# Fitting a nanobody to a switchgrass protein

The surface this nanobody covers is a patch of strands and adjoining loops on an endonuclease/exonuclease/phosphatase domain-containing protein from Panicum virgatum. Nothing here is measured: every structure and binding outcome is a computed prediction.

Target, possibly one domain of the protein: MNRSRNILCWNVRGINSQEKWDSIRNKIDESSCAVVCLQETKREHFDMQYIRKFAPRCLDKYDFVPSSGSSGGLLMLWSSSTFDGLVLEKHQFAITATFTSMHNLEVWKLSTIYGPCIEPSRGQFIDWLKNIQIQPIDNWLILGDFNFYRSS

Starting nanobody: QVQLQESGGGLVQAGGSLKLSCTASGLIDSLVRMGWFRQIARKKREFVASIRASDGITNYLDSVKGRFIISRDDAKNTLYLQMNSLKPEDTAVYYCAAVYRVIRGGIPELEKYWGQGTQVTVSS

The two are predicted to dock like this:
Amino acid sequence: MNRSRNILCWNVRGINSQEKWDSIRNKIDESSCAVVCLQETKREHFDMQYIRKFAPRCLDKYDFVPSSGSSGGLLMLWSSSTFDGLVLEKHQFAITATFTSMHNLEVWKLSTIYGPCIEPSRGQFIDWLKNIQIQPIDNWLILGDFNFYRSS
Amino acid sequence: QVQLQESGGGLVQAGGSLKLSCTASGLIDSLVRMGWFRQIARKKREFVASIRASDGITNYLDSVKGRFIISRDDAKNTLYLQMNSLKPEDTAVYYCAAVYRVIRGGIPELEKYWGQGTQVTVSS
Repeated sequence: MNRSRNILCWNVRGINSQEKWDSIRNKIDESSCAVVCLQETKREHFDMQYIRKFAPRCLDKYDFVPSSGSSGGLLMLWSSSTFDGLVLEKHQFAITATFTSMHNLEVWKLSTIYGPCIEPSRGQFIDWLKNIQIQPIDNWLILGDFNFYRSS
Repeated sequence: QVQLQESGGGLVQAGGSLKLSCTASGLIDSLVRMGWFRQIARKKREFVASIRASDGITNYLDSVKGRFIISRDDAKNTLYLQMNSLKPEDTAVYYCAAVYRVIRGGIPELEKYWGQGTQVTVSS
């Protein structure tokens, strides 16, 4: 396994209770991850003090997309000792970041997805997906819950 | 486009020193990281050293640690590699590489650039 690509991707279904913080901490501690992507956070704001409730200090960089009330929400964490990360774009349904490694200067992209189930957000998400499929796809990893076939 | 040009290679006896330079030119938005790689004939390029632009943190190949020193002059857009206590196994073509944050069509990207290489030969 390549340590520079250890990614935990998990739909946590809320991150607002001690039980969830303990569960997330245990999962992160079990992994050798340098990047953690959490979906369906159901939380509108994060700071590092809050993140420390469930994440180790080596995951020292983050960005997020606020939930819409109790719906959605995305959090991306990474280790600056492993990667230089740059968040390229944020949508209610996605965070896209690019990374380069300390060792080989390899450049790669990661998109973490939580596809919305209702309009108009679903239409916006589908339009976004069409646009990325036109672009060149080199070293681009896309992870998460797309919700393509959930009914209207 | 960013262009990278190495210089400072040459022939040196074992135990000697060389200092490589790599100067960046062209349209430059934001430097993220620069580094040195080397290629022994008929082998893949291997990482030698890197330096992060934001805080100057360095990383080295184990076999060169303590002998090679990477540094950067931001004002001159120049990367250096001071190579001390050179050994015959350090003989290689040395390449400069850099990663920049650039904007293409309104979209930020990270792009990696390579220099053309400079030969270092260490005789016994």

Numbering runs sequentially along each chain, without an antibody scheme. Replacements are always in the binder, and each design is built from and compared with the best so far, the incumbent.

## 1. N59T and L110G

Problem: In the binder, N59 in CDR2 hydrogen-bonds to target H103, and L110 in CDR3 rests against target L86, T98, F99 and V107. Is predicted binding enhanced by N59T with L110G?

Solution: No, it is greatly diminished, and no reliable complex emerges. Glycine strips away a hydrophobic side chain and threonine may miss the hydrogen bond, so either could be responsible.

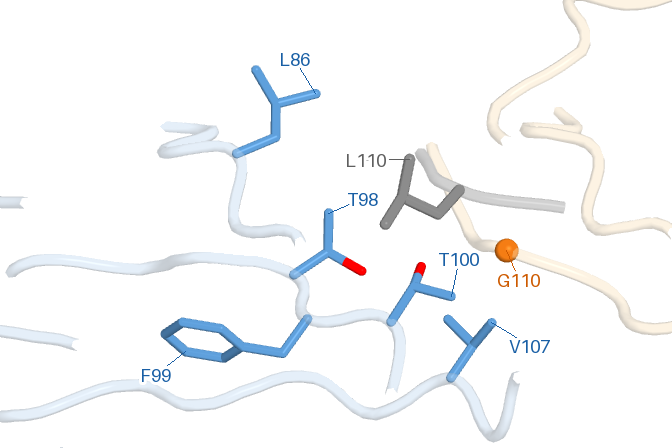
L110G beside target L86, T98, F99 and V107, with the old side chain gray, the new residue orange and the target blue. Only one of the repeated predictions is pictured each time, with dashes for its possible hydrogen bonds; only those that persist from model to model count as bonds in the text.

## 2. R33W, L110I and K112W

Problem: Binder R33 in CDR1 forms a salt bridge with target D84 and touches M102 and L105. Binder L110 covers the strands, and K112 meets target L105. Is R33W, L110I and K112W together predicted to outperform the incumbent?

Solution: No, it underperforms badly, with no dependable placement. Tryptophan cannot keep the salt bridge, though the other replacements may contribute.

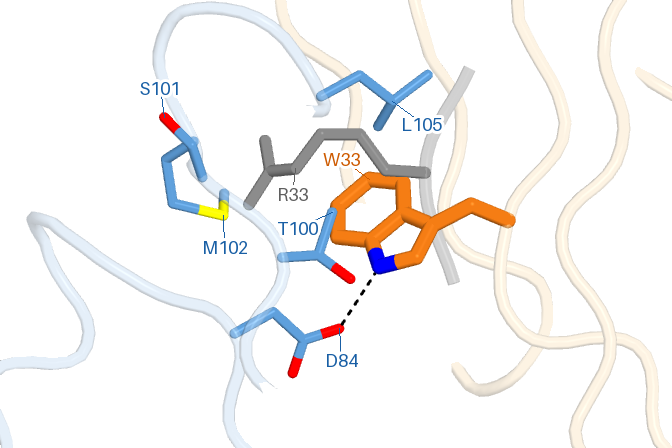
R33W near target D84, M102 and L105.

## 3. G35A and S50G

Problem: Binder G35 in CDR1 grazes target L105, while S50 in CDR2 hydrogen-bonds to the backbone of target M102. Does G35A with S50G gain or lose predicted affinity?

Solution: It loses affinity, and its position on the target is uncertain. The missing serine hydroxyl or the added methyl group could explain this.

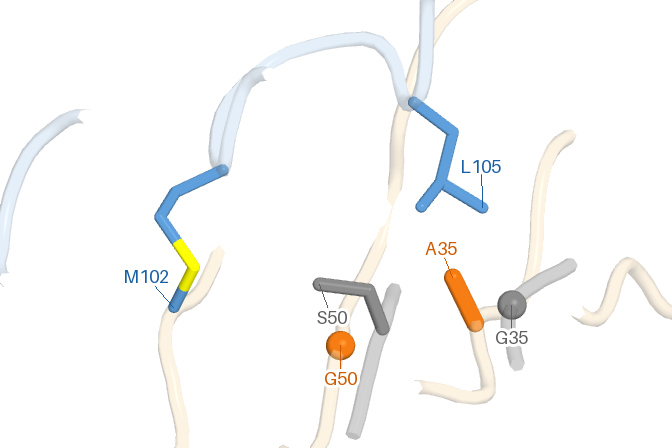
G35A and S50G near target M102 and L105.

## 4. S50R and A98Y

Problem: Binder S50 bonds to the target's M102 backbone, and A98 in CDR3 lightly touches target L105. Would S50R with A98Y be expected to raise or lower binding?

Solution: Lower it, most likely by a lot. No convincing arrangement is found, perhaps because the target's loop leaves little room for such large side chains.

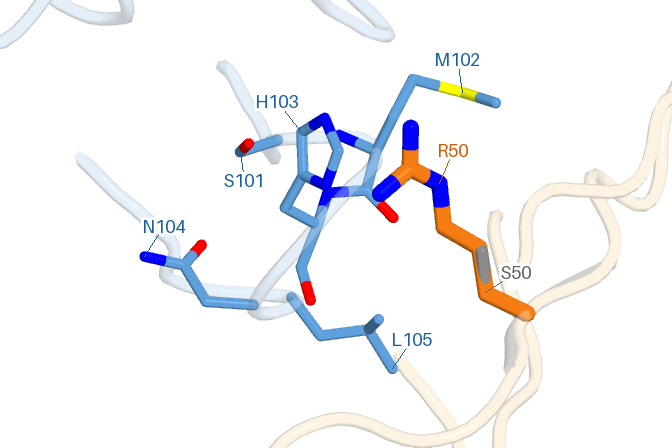
S50R, superimposed on the incumbent's pose, beside target S101 through L105.

## 5. R33W, G35K and S50A

Problem: Binder R33, G35 and S50 meet target D84, L105 and M102, respectively. How does predicted binding shift, if at all, with R33W, G35K and S50A?

Solution: It shifts sharply downward, leaving no trustworthy complex. The design gives up a salt bridge and a hydroxyl while putting a charge near a leucine, and these effects cannot be separated.

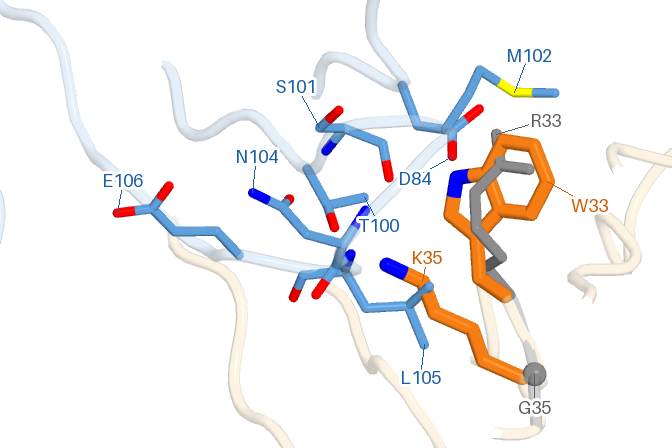
R33W and G35K, superimposed on the incumbent's pose, near target D84, M102 and L105.

## 6. L110W and E111R

Problem: Binder L110 lies on target L86, T98, F99 and V107, while its neighbor E111 has no lasting contact. Is predicted binding enhanced by L110W with E111R?

Solution: Yes, enhanced, and this becomes the incumbent. W110 keeps leucine's partners and adds target D84, G85 and T100, while R111 only brushes target V107. Binder V32 and R101 lose their contacts with target D84 and L86, and binder N59 loses its hydrogen bond. The broad ring plausibly outweighs those losses, although the two replacements share the result.

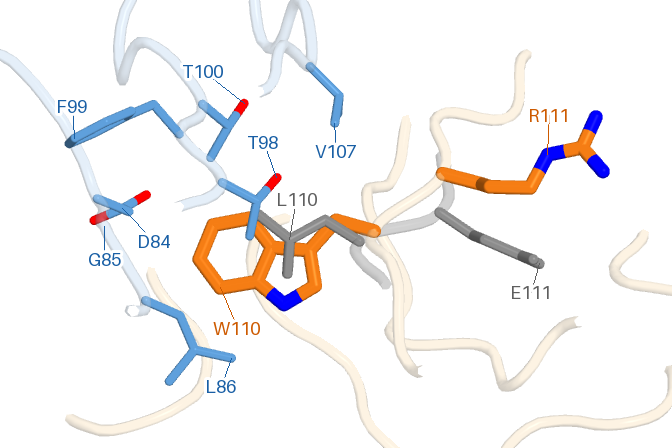
L110W and E111R beside target D84 through L86, T98 through T100, and V107.

## 7. A97W

Problem: Binder A97, at the base of CDR3, just reaches target L105. Is A97W predicted to outperform the incumbent?

Solution: No, it underperforms by a wide margin and cannot be placed with confidence. Tryptophan probably crowds either the target or the nanobody's own fold.

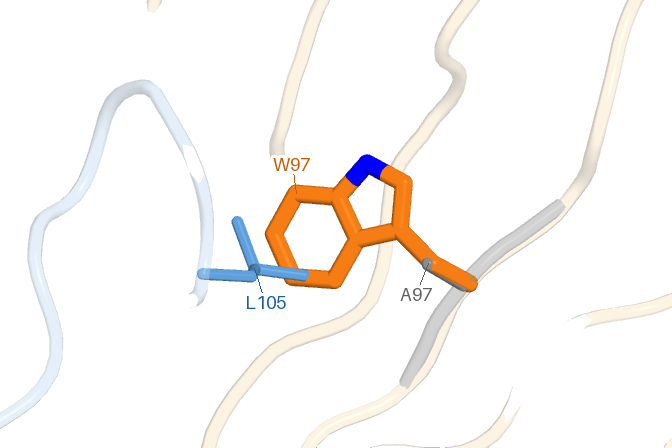
A97W, superimposed on the incumbent's pose, near target L105.

## 8. I107R

Problem: Binder I107 in CDR3 makes only glancing contact with target Q135. Does I107R gain or lose predicted affinity?

Solution: It gains affinity and becomes the incumbent. R107 forms a salt bridge with target E89, and binder V32 returns to target D84. The gain belongs to this one replacement, probably because a long, positive side chain can pair with an acid that isoleucine leaves unused.

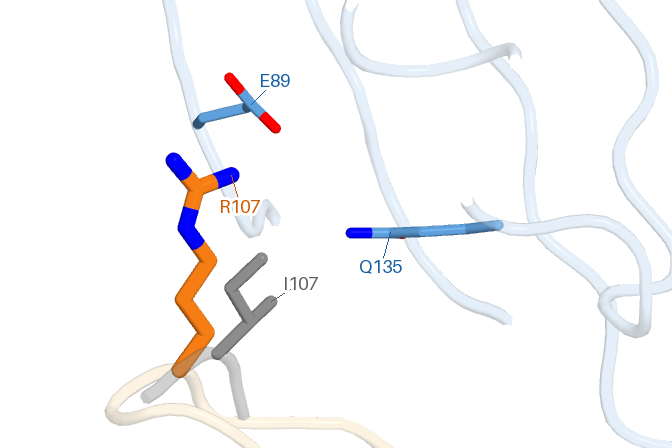
I107R with target E89 and Q135.

## 9. D29S

Problem: Binder D29 in CDR1 has no consistent partner on the target. Would D29S be expected to raise or lower binding?

Solution: Neither; it would likely leave binding about the same, so the incumbent stays. Serine also finds no partner, and a new contact between binder R111 and target I137 brings no evident benefit.

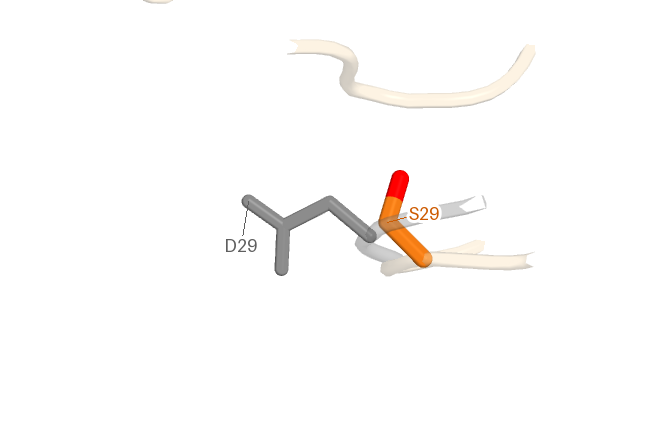
D29S, with no target residue close enough to draw.

## 10. R33N and S50Y

Problem: Binder R33 pairs with target D84, and S50 bonds to the target's M102 backbone. How does predicted binding shift with R33N and S50Y?

Solution: It shifts far downward, with no credible docking. Asparagine lacks arginine's reach and charge, and tyrosine may be too bulky for serine's place.

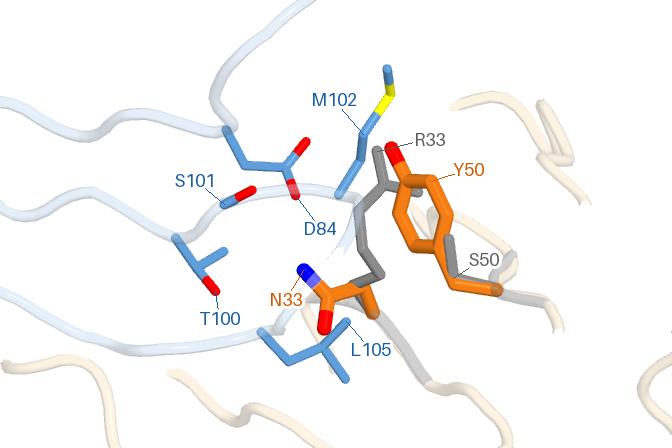
R33N and S50Y, superimposed on the incumbent's pose, near target D84, M102 and L105.

## 11. R33E, N59R and P108K

Problem: Binder R33 pairs with target D84, N59 now leans on target M102, and P108 in CDR3 skims target L88. Is predicted binding enhanced by R33E, N59R and P108K?

Solution: No, it is severely diminished, and the complex is poorly defined. Glutamate could repel target D84, but losing the proline might also loosen CDR3, and N59R cannot be excluded.

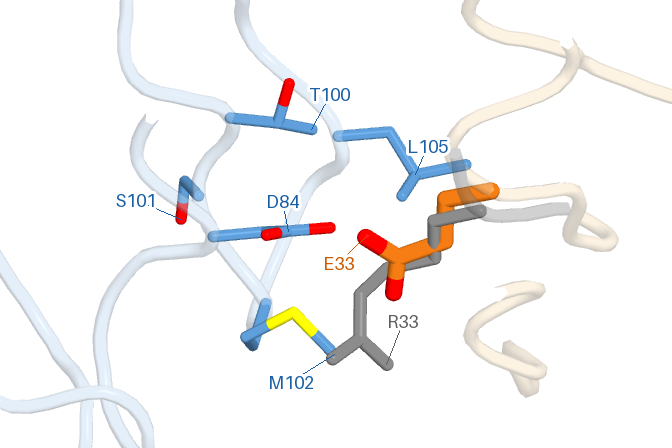
R33E near target D84, M102 and L105.

## 12. R52W and K112R

Problem: Binder R52 in CDR2 pairs with target D84 and hydrogen-bonds to the S80 backbone. Binder K112 bonds to the target's N104 backbone and touches L105. Is R52W with K112R predicted to outperform the incumbent?

Solution: No, it underperforms. W52 touches only target M102, and binder R33 trades its D84 salt bridge for a hydrogen bond to target T100. R112 bonds to the target's L105 backbone, pairs with E106 and touches V107. Losing both salt bridges to D84 seems to cost more than these contacts repay.

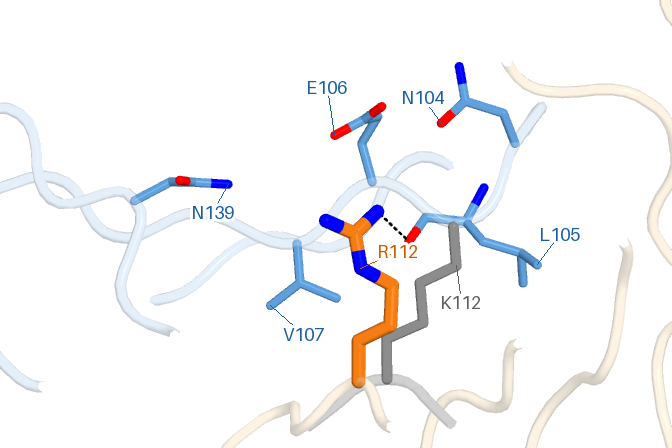
K112R beside target N104 through V107.

## 13. W110V

Problem: Binder W110 spreads over target D84 through L86, T98 through T100, and V107. Does W110V gain or lose predicted affinity?

Solution: It loses a great deal. Valine reaches only target T98 and V107, and small gains by binder P108 and K112 do not compensate. This lone replacement suggests that the patch needs broad coverage as well as hydrophobicity.

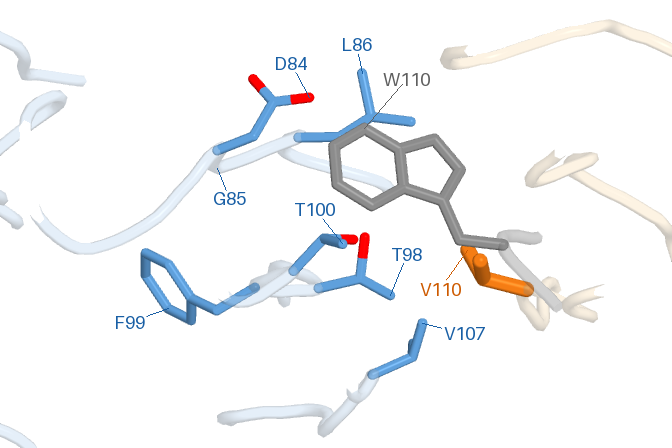
W110V beside target D84 through L86, T98 through T100, and V107.

## 14. R101T, V102I and K112R

Problem: In CDR3, binder R101 and V102 have no regular contacts, while K112 meets the target's N104 backbone and L105. Would R101T, V102I and K112R be expected to raise or lower binding?

Solution: Raise it, most likely, and all three carry forward. T101 and I102 stay clear of the target, while R112 keeps lysine's contacts and adds target E106. Arginine's wider tip may help, which would point to R52W as the liability in design 12, but the other two replacements could act through loop shape.

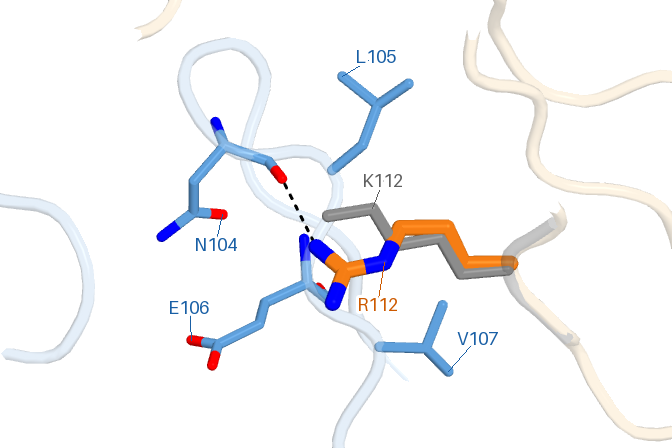
K112R with target N104, L105, E106 and V107.

## 15. S50N and V99I

Problem: Binder S50 bonds to the target's M102 backbone, and V99 in CDR3 nestles against target T100, L105 and V107. How does predicted binding shift with S50N and V99I?

Solution: It shifts downward. N50 preserves the hydrogen bond, while I99 keeps target L105 and V107 but loses T100. Both are larger and may disturb a close fit, though the contacts explain little.

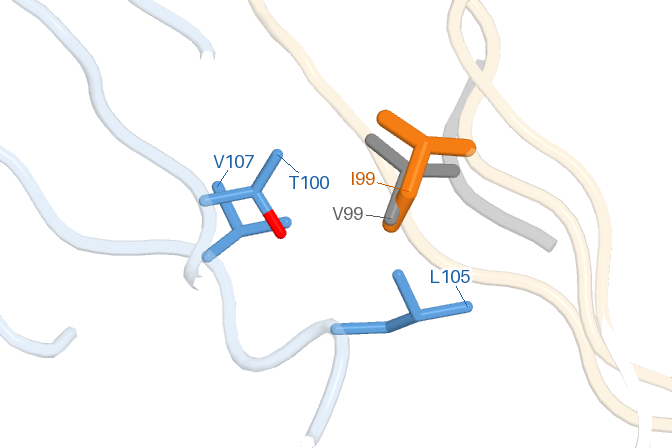
V99I beside target T100, L105 and V107.

## 16. R33S, E109W and R112K

Problem: Binder R33 pairs with target D84, E109 in CDR3 now lacks a stable partner, and R112 meets target N104 through E106. Is predicted binding enhanced by R33S, E109W and R112K?

Solution: No, diminished. S33 only grazes target T100 and L105, K112 gives up target E106, and binder R52 loses its D84 salt bridge too. W109 reaches target K109 and D138, and binder R104 pairs with D138, but these gains apparently cannot offset the losses.

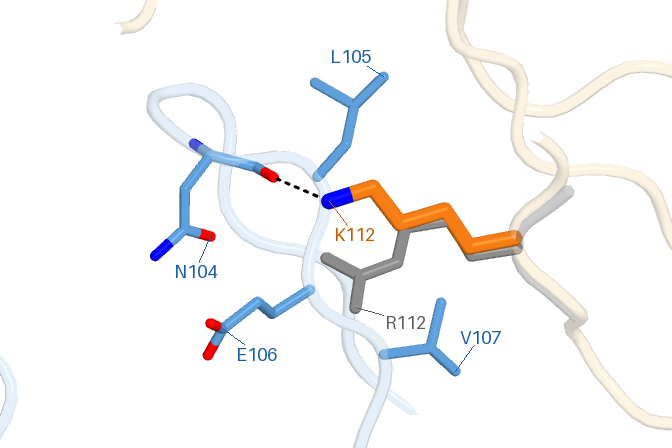
R112K beside target N104 through V107.

## 17. R104K

Problem: Binder R104 in CDR3 makes no persistent contact in the incumbent. Is R104K predicted to outperform it?

Solution: No, they perform alike, and the incumbent stays. Lysine keeps the charge and likewise stays free of the target, which probably explains the tolerance.

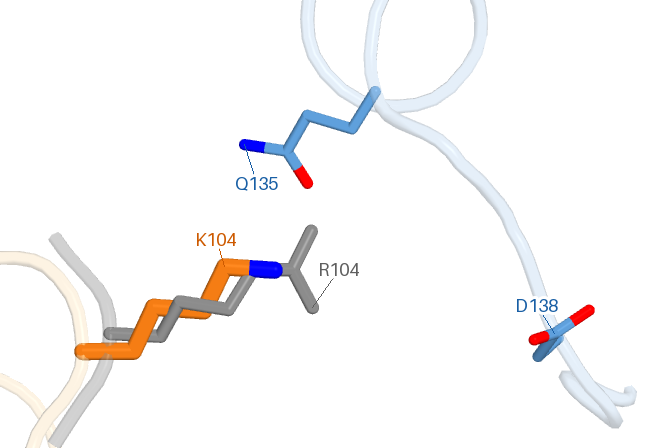
R104K near target Q135 and D138.

## 18. E109D, R111K and R112K

Problem: Binder E109 has no steady partner, R111 brushes target V107, and R112 engages target N104 through E106. Does E109D with R111K and R112K gain or lose predicted affinity?

Solution: It loses affinity heavily, although every charge is conserved. D109 touches target L88 and pairs with target K109, and K111 skims target I137. However, K112 retains only target L105, and binder R104 comes close to the like-charged target K109. The lost hydrogen bond and this repulsion may both contribute.

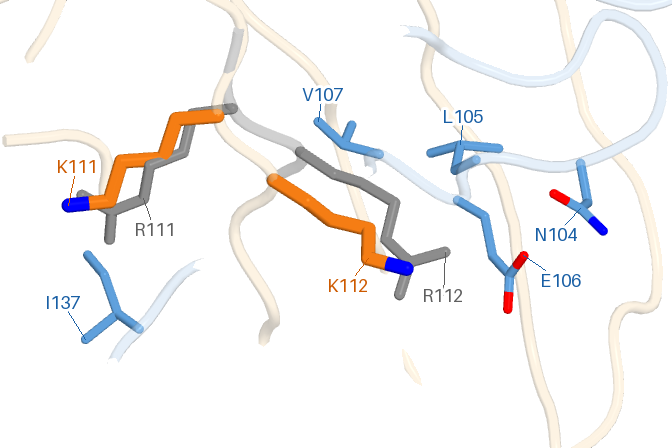
R112K and R111K near target N104 through V107, and I137.

## What this target wants

The best design overall is design 14, which carries R101T, V102I, I107R, L110W, E111R and K112R. It is predicted to bind far better than the start, with a moderately confident interface.

Final nanobody: QVQLQESGGGLVQAGGSLKLSCTASGLIDSLVRMGWFRQIARKKREFVASIRASDGITNYLDSVKGRFIISRDDAKNTLYLQMNSLKPEDTAVYYCAAVYTIIRGGRPEWRRYWGQGTQVTVSS

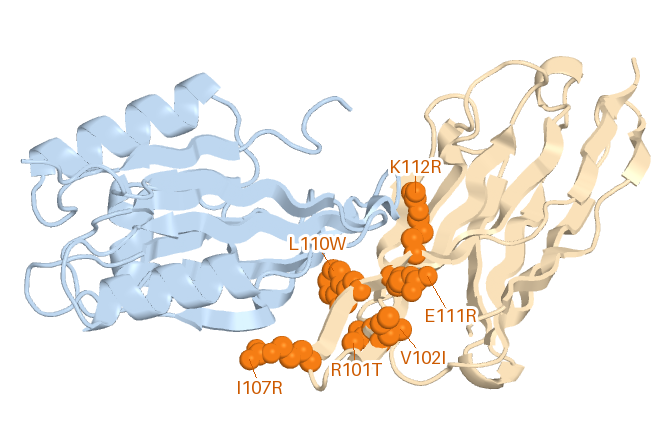
The final complex, with the target pale blue, the binder pale orange and side chains that differ from the start as orange spheres.

The predictions favor a broad aromatic side chain at binder 110, spanning the strands around target L86, T98 and V107, and arginine at binder 107 to pair with target E89. Single replacements support both. They also favor arginines at binder 33 and 52 for target D84, and at 112 for the target's N104 backbone and E106, although that evidence comes from combined replacements.

Around target M102 through L105, the predictions favor a close fit: serine at binder 50 for the backbone hydrogen bond, valine at 99, and small residues at 35, 97 and 98. The binder's framework residues F37 and F47 also cover this stretch and remain untested. Binder positions 29 and 104 tolerate the mild changes tried.

The changes to avoid, by these predictions, are shrinking binder W110, adding bulk near target L105, and giving up the salt bridges to target D84 for contacts elsewhere.